Engineer: A proline in a loop, just past a pair of glutamates, marks this site on a SelT/SelW/SelH family protein from Hyphomicrobiales. The binder is an antibody Fv.

The target sequence is: MDITVTQKADEAAWLLTDLLGRPMGDITEEPAGEFRIVSAGQAVETMKDMKHGPFPSLDAALAEIERFTRSACRRVSPKPASAEKAG

The starting design is: VH: EVQLVQSGAEVKKPGDSLKISCKGSGYTFTKKFIGWVRQKPGKGLEWMGIILPRTGKTRYSPSSLGQVSISVDKSISTAYLQWSSLKASDTAMYYCARRPVIIGGGPAFQYFDYWGQGTLVTVSS VL: QSVLTQPPSVSAAPGQKVTISCSGSNSNIGASSVSWYQQLPETAPKLLIYENDKRASGIPDRFSGSKSGTSATLGITGLQTGDEADYYCGTVDKSQKVFVFGTGTKVTVL

Predicted complex (target, then binder):
Amino acid sequence: MDITVTQKADEAAWLLTDLLGRPMGDITEEPAGEFRIVSAGQAVETMKDMKHGPFPSLDAALAEIERFTRSACRRVSPKPASAEKAG
Amino acid sequence: EVQLVQSGAEVKKPGDSLKISCKGSGYTFTKKFIGWVRQKPGKGLEWMGIILPRTGKTRYSPSSLGQVSISVDKSISTAYLQWSSLKASDTAMYYCARRPVIIGGGPAFQYFDYWGQGTLVTVSS
Amino acid sequence: QSVLTQPPSVSAAPGQKVTISCSGSNSNIGASSVSWYQQLPETAPKLLIYENDKRASGIPDRFSGSKSGTSATLGITGLQTGDEADYYCGTVDKSQKVFVFGTGTKVTVL
């Protein structure tokens, strides 16, 4: 089972999707340079007992997902930038 | 065009409270970290801390922790630096600066690509 | 401890080259990328170099950066009077999880 990891356009955040393209959650960078997983969809329940952070790196966060779910995480190109709102 | 526009100069007395501002425009404010940098008269640059506007989470330098508060108001794309009780040693120029998104991500690649014009704070009796 | 040491000043005649060193440790320059900032008199700092050796937008190629071990270097060739400024290196210290600036170097054009 593969999990697709896509960096969000213009953001220090990574979207996790399953083979059907459904969101499983995301990973975000925090100010201390640590990373945290936030589960979404069915993954809220199925990954409920997994460690969600803090992690010292993106790779460490992905490794925890791979260990818990027995899936492979595959990193892909970042999404194209969305139109930005005036501030 | 990315801009960071800071509030005007302040002249204060020891014990006064103060909140200075940094308004970001030309980008999605909630997606980028904002750092604060202090420069005391005749001295170099000193990093004070950083905030992610989306979450309000902060990291402070050891010298700034417990001495100032960094916050945001996302609705007006504005970051703040705030003192509850100013000291004469707080006299300095204060800059806000933006951290860009780093592909592949991580603190090992932090740098500040856009800077505010600075806010001079003078604290004297 | 988390101190990036720079020479206080350097000087040279117009057209010459200056280099500015930035000395750190394994936990900062040794582990993290270096950026450089120019502060012209009475102005805000401006990003000059990022990710060790990449020039920021609009920065001429006479500015260059490099990193080796726990030290970094900014080079300025073709020195001009408009280059008189203070220059700062900066990087992340991974052990303390903070950003740190160098002590600063004043460039004087003779």
């Amino acid at each position: 089972m593969d999990i697709t990891v896509t960096q969000k356009a213009d953001e220090a955040a990574w979207l996790l999707t399953d083979l059907l393209g459904r969101p499983m959650g995301d990973i975000t960078e925090e100010p201390a340079g640590e990373f945290r997983i936030v589960s979404a969809g069915q993954a809220v329940e199925t990954m409920k007992d997994m460690k969600h952070g803090p992690f010292p790196s993106l790779d460490a966060a992905l490794a925890e997902i791979e260990r818990f779910t027995r899936s492979a995480c595959r990193r892909v190109s970042p999404k194209p930038a969305s139109a930005e709102k005036a501030g | 065009e990315v801009q960071l526009v800071q509030s005007g100069a302040e002249v204060k007395k020891p014990g006064d409270s103060l909140k200075i501002s940094c308004k970001g425009s030309g980008y999605t404010f909630t997606k980028k970290f904002i750092g604060w940098v202090r420069q005391k008269p005749g001295k170099g640059l000193e990093w004070m801390g950083i905030i992610l506007p989306r979450t309000g989470k902060t990291r402070y330098s050891p010298s700034s922790l417990g001495q100032v508060s960094i916050s945001v108001d996302k609705s007006i794309s504005t970051a703040y630096l705030q003192w509850s009780s100013l000291k004469a040693s707080d006299t300095a120029m204060y800059y806000c600066a933006r951290r860009p998104v780093i592909i592949g991500g991580g603190p090992a690649f932090q740098y500040f690509d856009y800077w505010g014009q600075g806010t001079l704070v003078t604290v004297s009796s | 401890q988390s101190v990036l040491t720079q020479p206080p000043s350097v000087s040279a005649a117009p057209g010459q080259k200056v280099t500015i060193s930035c000395s750190g440790s394994n936990s900062n320059i040794g582990a993290s990328s270096v950026s450089w900032y120019q502060q012209l008199p009475e102005t805000a700092p401006k990003l000059l170099i990022y990710e060790n050796d990449k020039r920021a937008s609009g920065i001429p190629d006479r500015f260059s950066g490099s990193k080796s071990g726990t030290s970094a270097t900014l080079g300025i060739t073709g020195l001009q009077t408009g280059d008189e400024a203070d220059y700062y290196c900066g990087t992340v210290d991974k052990s303390q999880k903070v950003f740190v600036f160098g002590t600063g170097t004043k460039v004087t054009v003779l």

Analyst: Every structure and outcome here is a computed prediction, not a measurement. Binder residues carry HC or LC for the heavy or light chain, and all others belong to the target. Numbering runs sequentially along each chain, not by an antibody scheme.

Engineer: HC Arg54, in CDR-H2, forms a salt bridge with target Glu11. What does HC Arg54Lys do?

Analyst: It gives a predicted gain and becomes the current lead. The lysine keeps the bridge, though it sits near the like charge of Lys8. HC Pro107 gains contact with Phe35, while HC Lys31 loses its hydrogen bond to the Ala9 backbone. Either positive side chain suits Glu11, and these contacts leave lysine's advantage unclear.

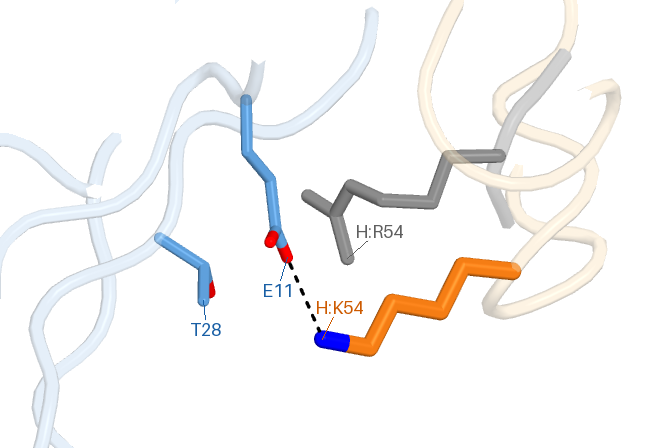
HC Arg54Lys near target Glu11 and Thr28, with the old side chain gray, the new one orange and target residues blue. Only one of the repeated predictions is pictured each time, with dashes for its possible hydrogen bonds; only those that persist from model to model count as bonds in the text.

Engineer: The next variant combines HC Lys54Ala, HC Arg99His, HC Ile103His and HC Asp113Asn. The lysine pairs with Glu11, the arginine pairs with Glu29, the isoleucine grazes Gln7, and the aspartate has no consistent contact.

Analyst: It ranks far lower, and the binder can no longer be placed reliably. Removing positive partners from an acidic surface is a plausible cause, but no single substitution can be blamed.

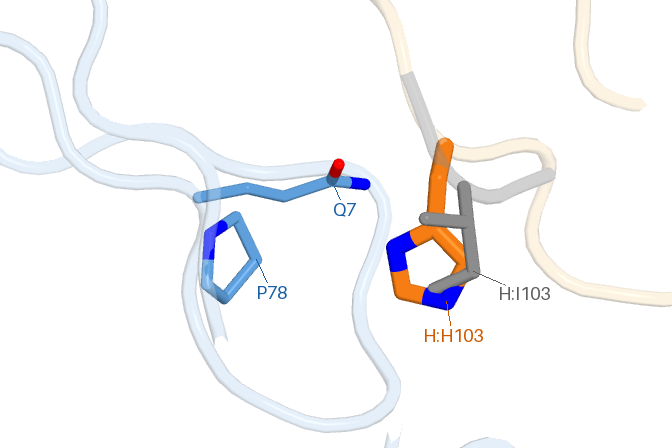
HC Ile103His with target Gln7 and Pro78.

Engineer: What about LC Ser57Asn? That CDR-L2 serine brushes Ala86 and Gly87 at the target's C-terminus.

Analyst: It is predicted to be harmless, ranking about the same, so the current lead stays. The asparagine makes a backbone-to-backbone hydrogen bond with Ala86 and rests against Gly87. Contacts with a chain end may be too mobile to add much.

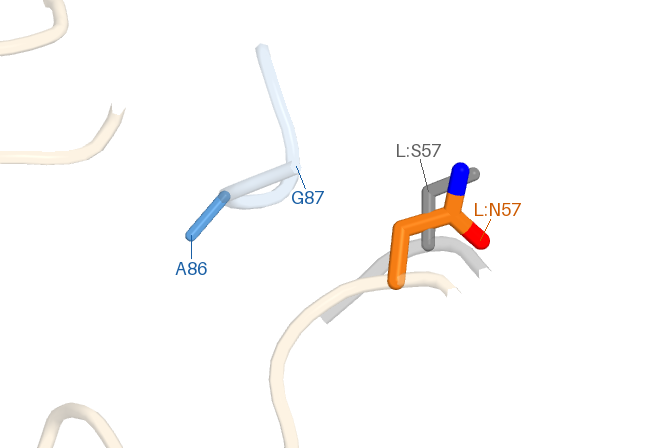
LC Ser57Asn beside target Ala86 and Gly87.

Engineer: HC Phe33, in CDR-H1, lies against Glu29, Glu30 and Pro31. How does HC Phe33Tyr fare?

Analyst: The predicted loss is large, with no dependable binding arrangement. Tyrosine adds only a hydroxyl, which suggests that the ring's tip has no spare room or tolerates a polar group poorly.

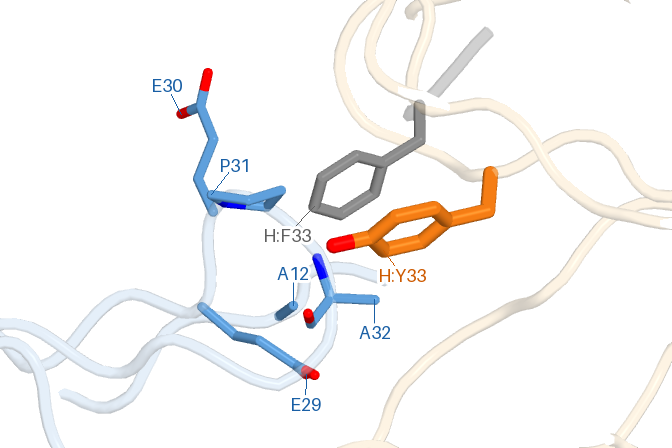
HC Phe33Tyr with target Ala12 and Glu29 through Ala32.

Engineer: Now take HC Ile102Pro, HC Pro107Lys and HC Phe109Val in CDR-H3, plus LC Asn52Gly. The isoleucine's backbone hydrogen-bonds to Gln7, and the old proline contacts Glu29, Gly33 and Phe35. The other two make no lasting contact.

Analyst: The modelled interface improves, and all four substitutions enter the current lead. HC Pro102 only skims Gln7, as HC Lys107 does Phe35. However, HC Gly106 gains a backbone-to-backbone hydrogen bond with Leu58, HC Ile103 meets Ala83, and HC Lys31 recovers its bond to Ala9. Proline restricts backbone shape, so relocating it may reseat the loop, though the individual effects cannot be separated.

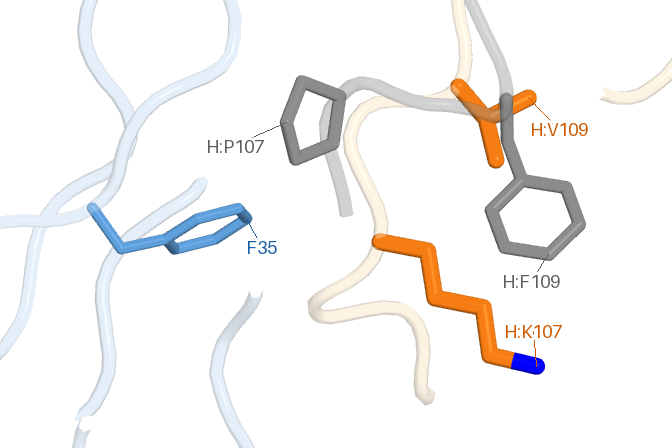
HC Pro107Lys and HC Phe109Val near target Phe35, with the old binder overlaid on the new pose.

Engineer: HC Phe33 now rests on Glu30 and Pro31. What happens with HC Phe33Leu?

Analyst: That is predicted to be very harmful, leaving the binder's placement uncertain. Leucine is hydrophobic but lacks the flat aromatic face that stacks well on proline. Together with the tyrosine result, this suggests a need for phenylalanine's particular shape.

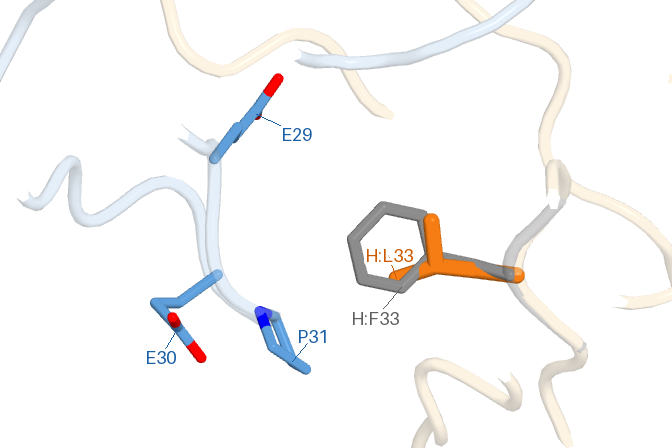
HC Phe33Leu with target Glu29, Glu30 and Pro31.

Engineer: And HC Ile50Val with LC Tyr50Trp? The CDR-H2 isoleucine touches Pro31, and the framework tyrosine touches Ala86.

Analyst: The pair ranks lower. Both new residues keep those partners, and LC Ser57 adds a backbone hydrogen bond with Gly87. Valine might cover Pro31 less fully, or tryptophan might fit awkwardly, but the contacts do not explain the loss.

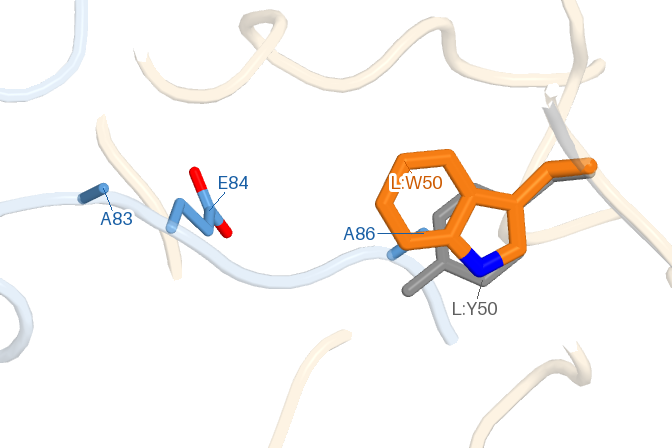
LC Tyr50Trp near target Ala83, Glu84 and Ala86.

Engineer: Next come HC Gly106Asp and HC Asp113Gln. The glycine has its backbone bond with Leu58, and the aspartate now lies against Ala86.

Analyst: The modelled interface deteriorates. HC Asp106 forms a salt bridge with Arg75, but loses the Leu58 bond and approaches the negative Asp59. HC Gln113 keeps Ala86 and bonds to the Gly87 backbone. Elsewhere, HC Lys31 pairs with Glu11 and HC Tyr114 leaves Gly87. The lost backbone bond and the repulsion may outweigh the new bridges.

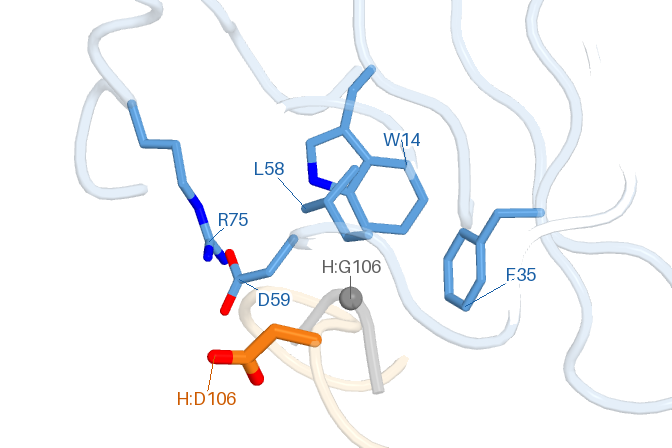
HC Gly106Asp among target Trp14, Phe35, Leu58, Asp59 and Arg75.

Engineer: What of HC Lys32Gln with HC Thr58Asp? The CDR-H1 lysine has a salt bridge with Asp10, and the CDR-H2 threonine just reaches Pro31.

Analyst: This is a large predicted gain, and the variant becomes the current lead. HC Gln32 has no stable contact, and HC Asp58 still only grazes Pro31, but the binder shifts. HC Thr28 settles against Asp10, HC Thr30 bonds to that residue's backbone, and HC Leu52 meets Ala12. HC Lys31 gives up its Ala9 bond, while HC Lys54 and HC Lys57 escape the like charges of Lys8 and Arg36. The new seating probably explains the gain, though neither substitution can take sole credit.

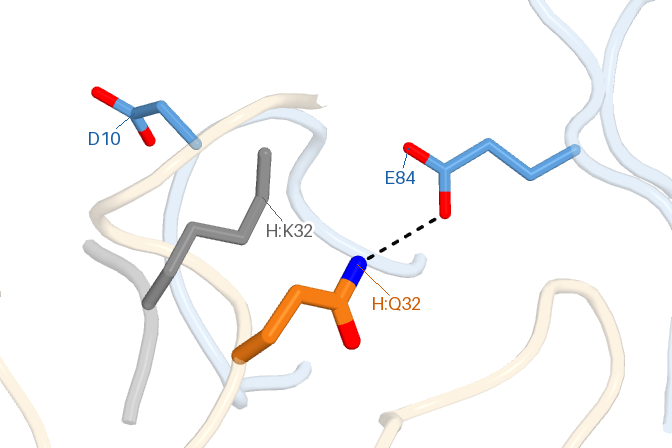
HC Lys32Gln with target Asp10 and Glu84.

Engineer: Consider HC Arg99His, HC Pro102Val, HC Gly104Tyr and HC Lys107Ile, all in CDR-H3. The arginine pairs with Glu29 and hydrogen-bonds to the backbone of Glu30 and Pro31. The proline and glycine backbones bond to Gln7, and the lysine brushes Phe35 and Ser57.

Analyst: The variant ranks far lower, and no convincing complex emerges. Histidine is shorter than arginine and mostly neutral, so it probably cannot maintain that network. The other substitutions may also disturb the loop.

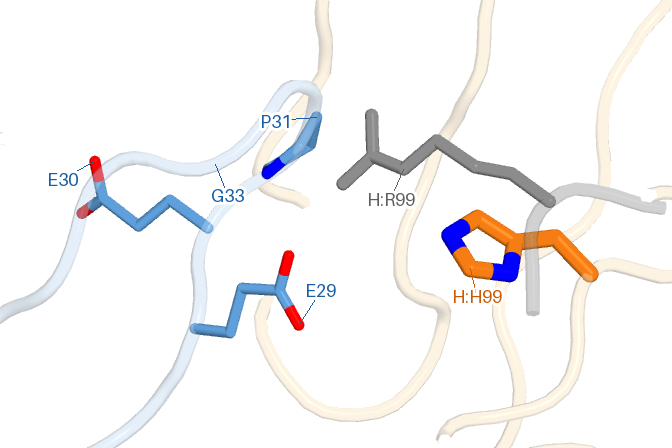
HC Arg99His with target Glu29, Glu30, Pro31 and Gly33.

Engineer: How about HC Thr30Arg with HC Val101Leu? The threonine bonds to the Asp10 backbone, and the valine sits against Ala12.

Analyst: The modelled interface deteriorates sharply as the binder moves. HC Leu101 spreads over Asp10, Glu11 and Ala12, and HC Pro102 reaches Ala12, but HC Arg30 finds no steady partner. HC Thr28 loses Asp10, HC Leu52 loses Ala12, and the salt bridge from HC Lys54 to Asp10 disappears. Either larger side chain could be undoing the seating.

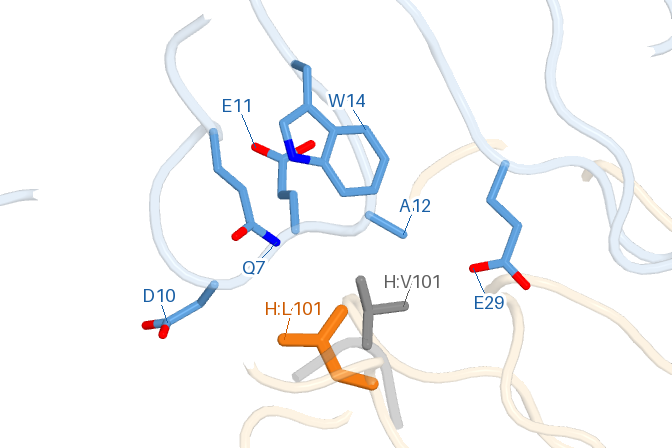
HC Val101Leu among target Gln7, Asp10, Glu11, Ala12, Trp14 and Glu29.

Engineer: And HC Thr30Pro alone, replacing that same partner of the Asp10 backbone?

Analyst: It brings a predicted loss. Proline makes no lasting contact, and the same interactions of HC Thr28, HC Leu52 and HC Lys54 vanish. HC Lys31 gains bonds to Ala9 and Glu11, and HC Gln32 to the Asp10 backbone, without compensating. Both variants fit the idea that a small hydrogen-bond donor here helps position CDR-H1.

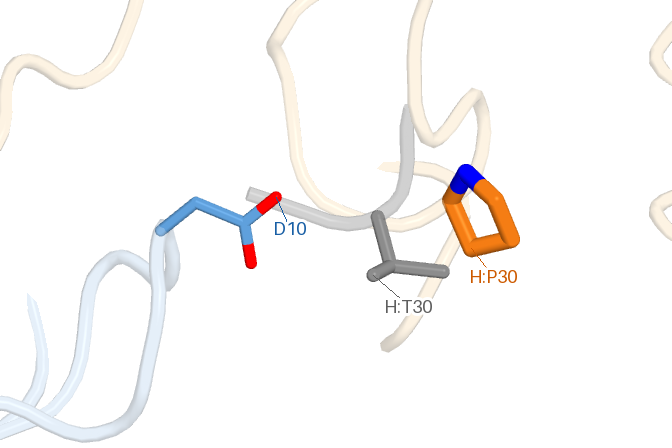
HC Thr30Pro beside target Asp10.

Engineer: Another variant has HC Thr28Val, HC Ile50Asn, HC Lys107Gly and HC Ala108His. The threonine contacts Asp10, the isoleucine Pro31, and the alanine Glu29 and Gly33, while the lysine skims Phe35 and Ser57.

Analyst: Together they are predicted to be very harmful, with no trustworthy placement. A polar group against Pro31, or a bulky ring where alanine fits, could be responsible, but neither is isolated.

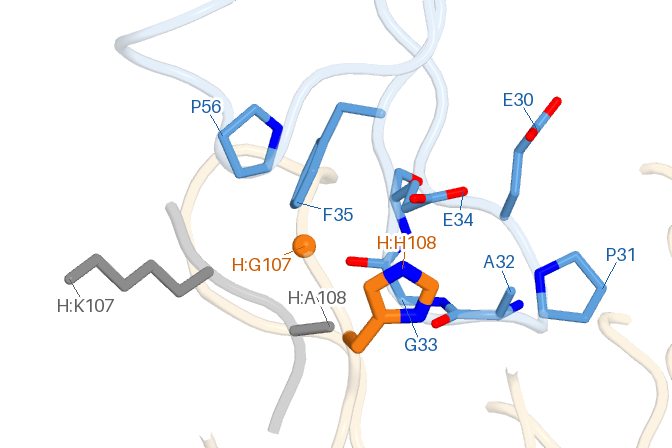
HC Ala108His and HC Lys107Gly, overlaid on the earlier pose, near target Glu30 through Phe35 and Pro56.

Engineer: Suppose HC Lys107Gly comes with HC Ile103Arg instead. The lysine has those light contacts, and the isoleucine lies against Pro78 and Glu84.

Analyst: That ranks far lower. HC Arg103 merely grazes Ala81, and HC Gly107 has no regular partner. The binder shifts, bringing HC Arg59 onto Pro31 and Ala32 and HC Val101 onto Glu11, but separating HC Thr28 and HC Thr30 from Asp10 and HC Leu52 from Ala12. Lost hydrophobic contact or a looser loop may be the cause.

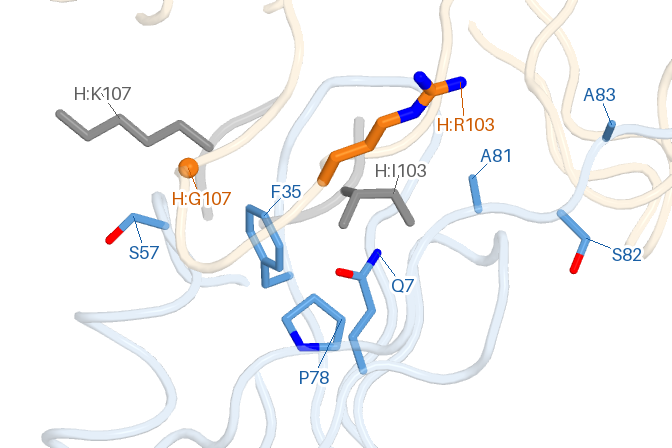
HC Ile103Arg and HC Lys107Gly with target residues including Phe35, Ser57, Pro78 and Ala81.

Engineer: What does HC Arg99Tyr do by itself? The arginine holds Glu29 and the backbone of Glu30 and Pro31.

Analyst: A large predicted loss follows, and the binding orientation is unresolved. This isolates the position. Tyrosine is large but neutral, so arginine's charge and hydrogen-bond donors probably matter, in keeping with both variants that put histidine here.

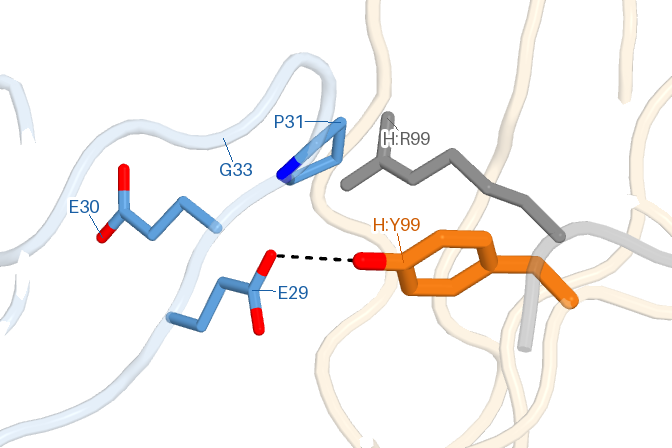
HC Arg99Tyr with target Glu29, Glu30, Pro31 and Gly33.

Engineer: Take HC Phe33Ala, HC Arg59Leu, HC Gly106Asn and HC Tyr111Arg. The phenylalanine covers Ala12 and Glu29 through Pro31, the arginine brushes Pro31, the glycine bonds with Leu58, and the tyrosine has no consistent contact.

Analyst: The combination ranks far lower and yields no reliable complex. Removing the phenylalanine ring could suffice, given the single substitutions there, although the others may contribute.

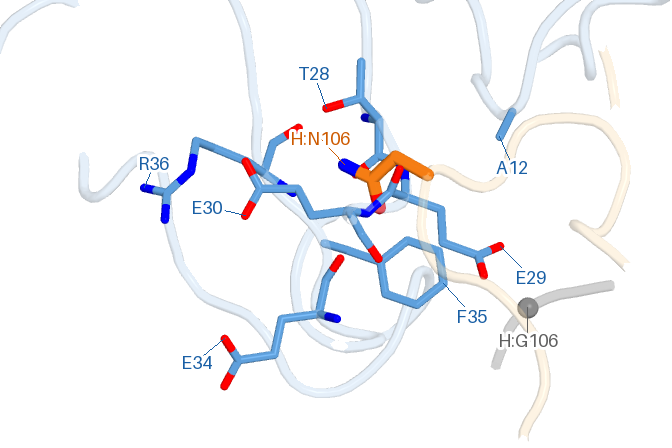
HC Gly106Asn, overlaid on the earlier pose, with target residues including Ala12, Glu29 and Phe35.

Engineer: And HC Asp58Phe with HC Gly106Phe? The aspartate lightly touches Pro31, and the glycine has its backbone bond with target Leu58.

Analyst: The predicted loss is large, with no well-defined placement. A ring may not fit where glycine lets the backbones approach. Every variant replacing HC Gly106 ranks lower, though each carries other substitutions too.

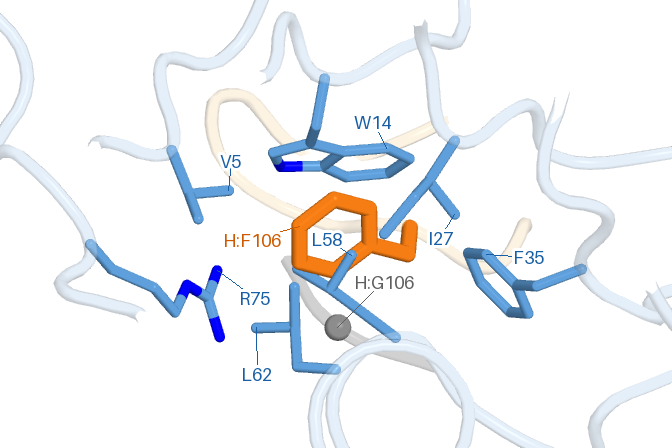
HC Gly106Phe, overlaid on the earlier pose, among target residues including Trp14, Phe35, Leu58 and Arg75.

Engineer: Which design ranks highest overall?

Analyst: The current lead, carrying HC Lys32Gln, HC Arg54Lys, HC Thr58Asp, HC Ile102Pro, HC Pro107Lys, HC Phe109Val and LC Asn52Gly. It ranks far higher than the start, and its interface is predicted with confidence.

Its sequence is: VH: EVQLVQSGAEVKKPGDSLKISCKGSGYTFTKQFIGWVRQKPGKGLEWMGIILPKTGKDRYSPSSLGQVSISVDKSISTAYLQWSSLKASDTAMYYCARRPVPIGGGKAVQYFDYWGQGTLVTVSS VL: QSVLTQPPSVSAAPGQKVTISCSGSNSNIGASSVSWYQQLPETAPKLLIYEGDKRASGIPDRFSGSKSGTSATLGITGLQTGDEADYYCGTVDKSQKVFVFGTGTKVTVL

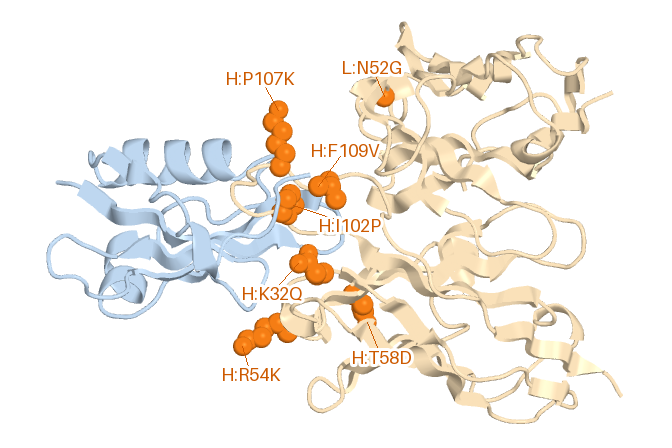
The final complex, with the target pale blue, the binder pale orange and side chains that differ from the start as orange spheres.

Engineer: So what does this target want from a binder?

Analyst: The predictions most clearly favor a close fit around Glu29, Glu30 and Pro31, with phenylalanine at HC 33 and arginine at HC 99. HC Ile50 and HC Ala108 add nonpolar contact, while HC Lys54, HC Lys57 and LC Lys97 supply positive partners for Asp10, Glu30 and Glu34. They also favor threonine at HC 30 against the Asp10 backbone. Less certainly, since the evidence comes from combined substitutions, they favor glycine at HC 106 beside target Leu58 and hydrophobic isoleucine at HC 103 against Pro78.

They disfavor altering the HC Phe33 ring, neutralizing HC Arg99 and, probably, adding bulk where CDR-H3 approaches the target closely. An extra salt bridge is no guarantee of a predicted gain, so judge a substitution by how the whole binder sits afterward, especially around Asp10 and Ala12.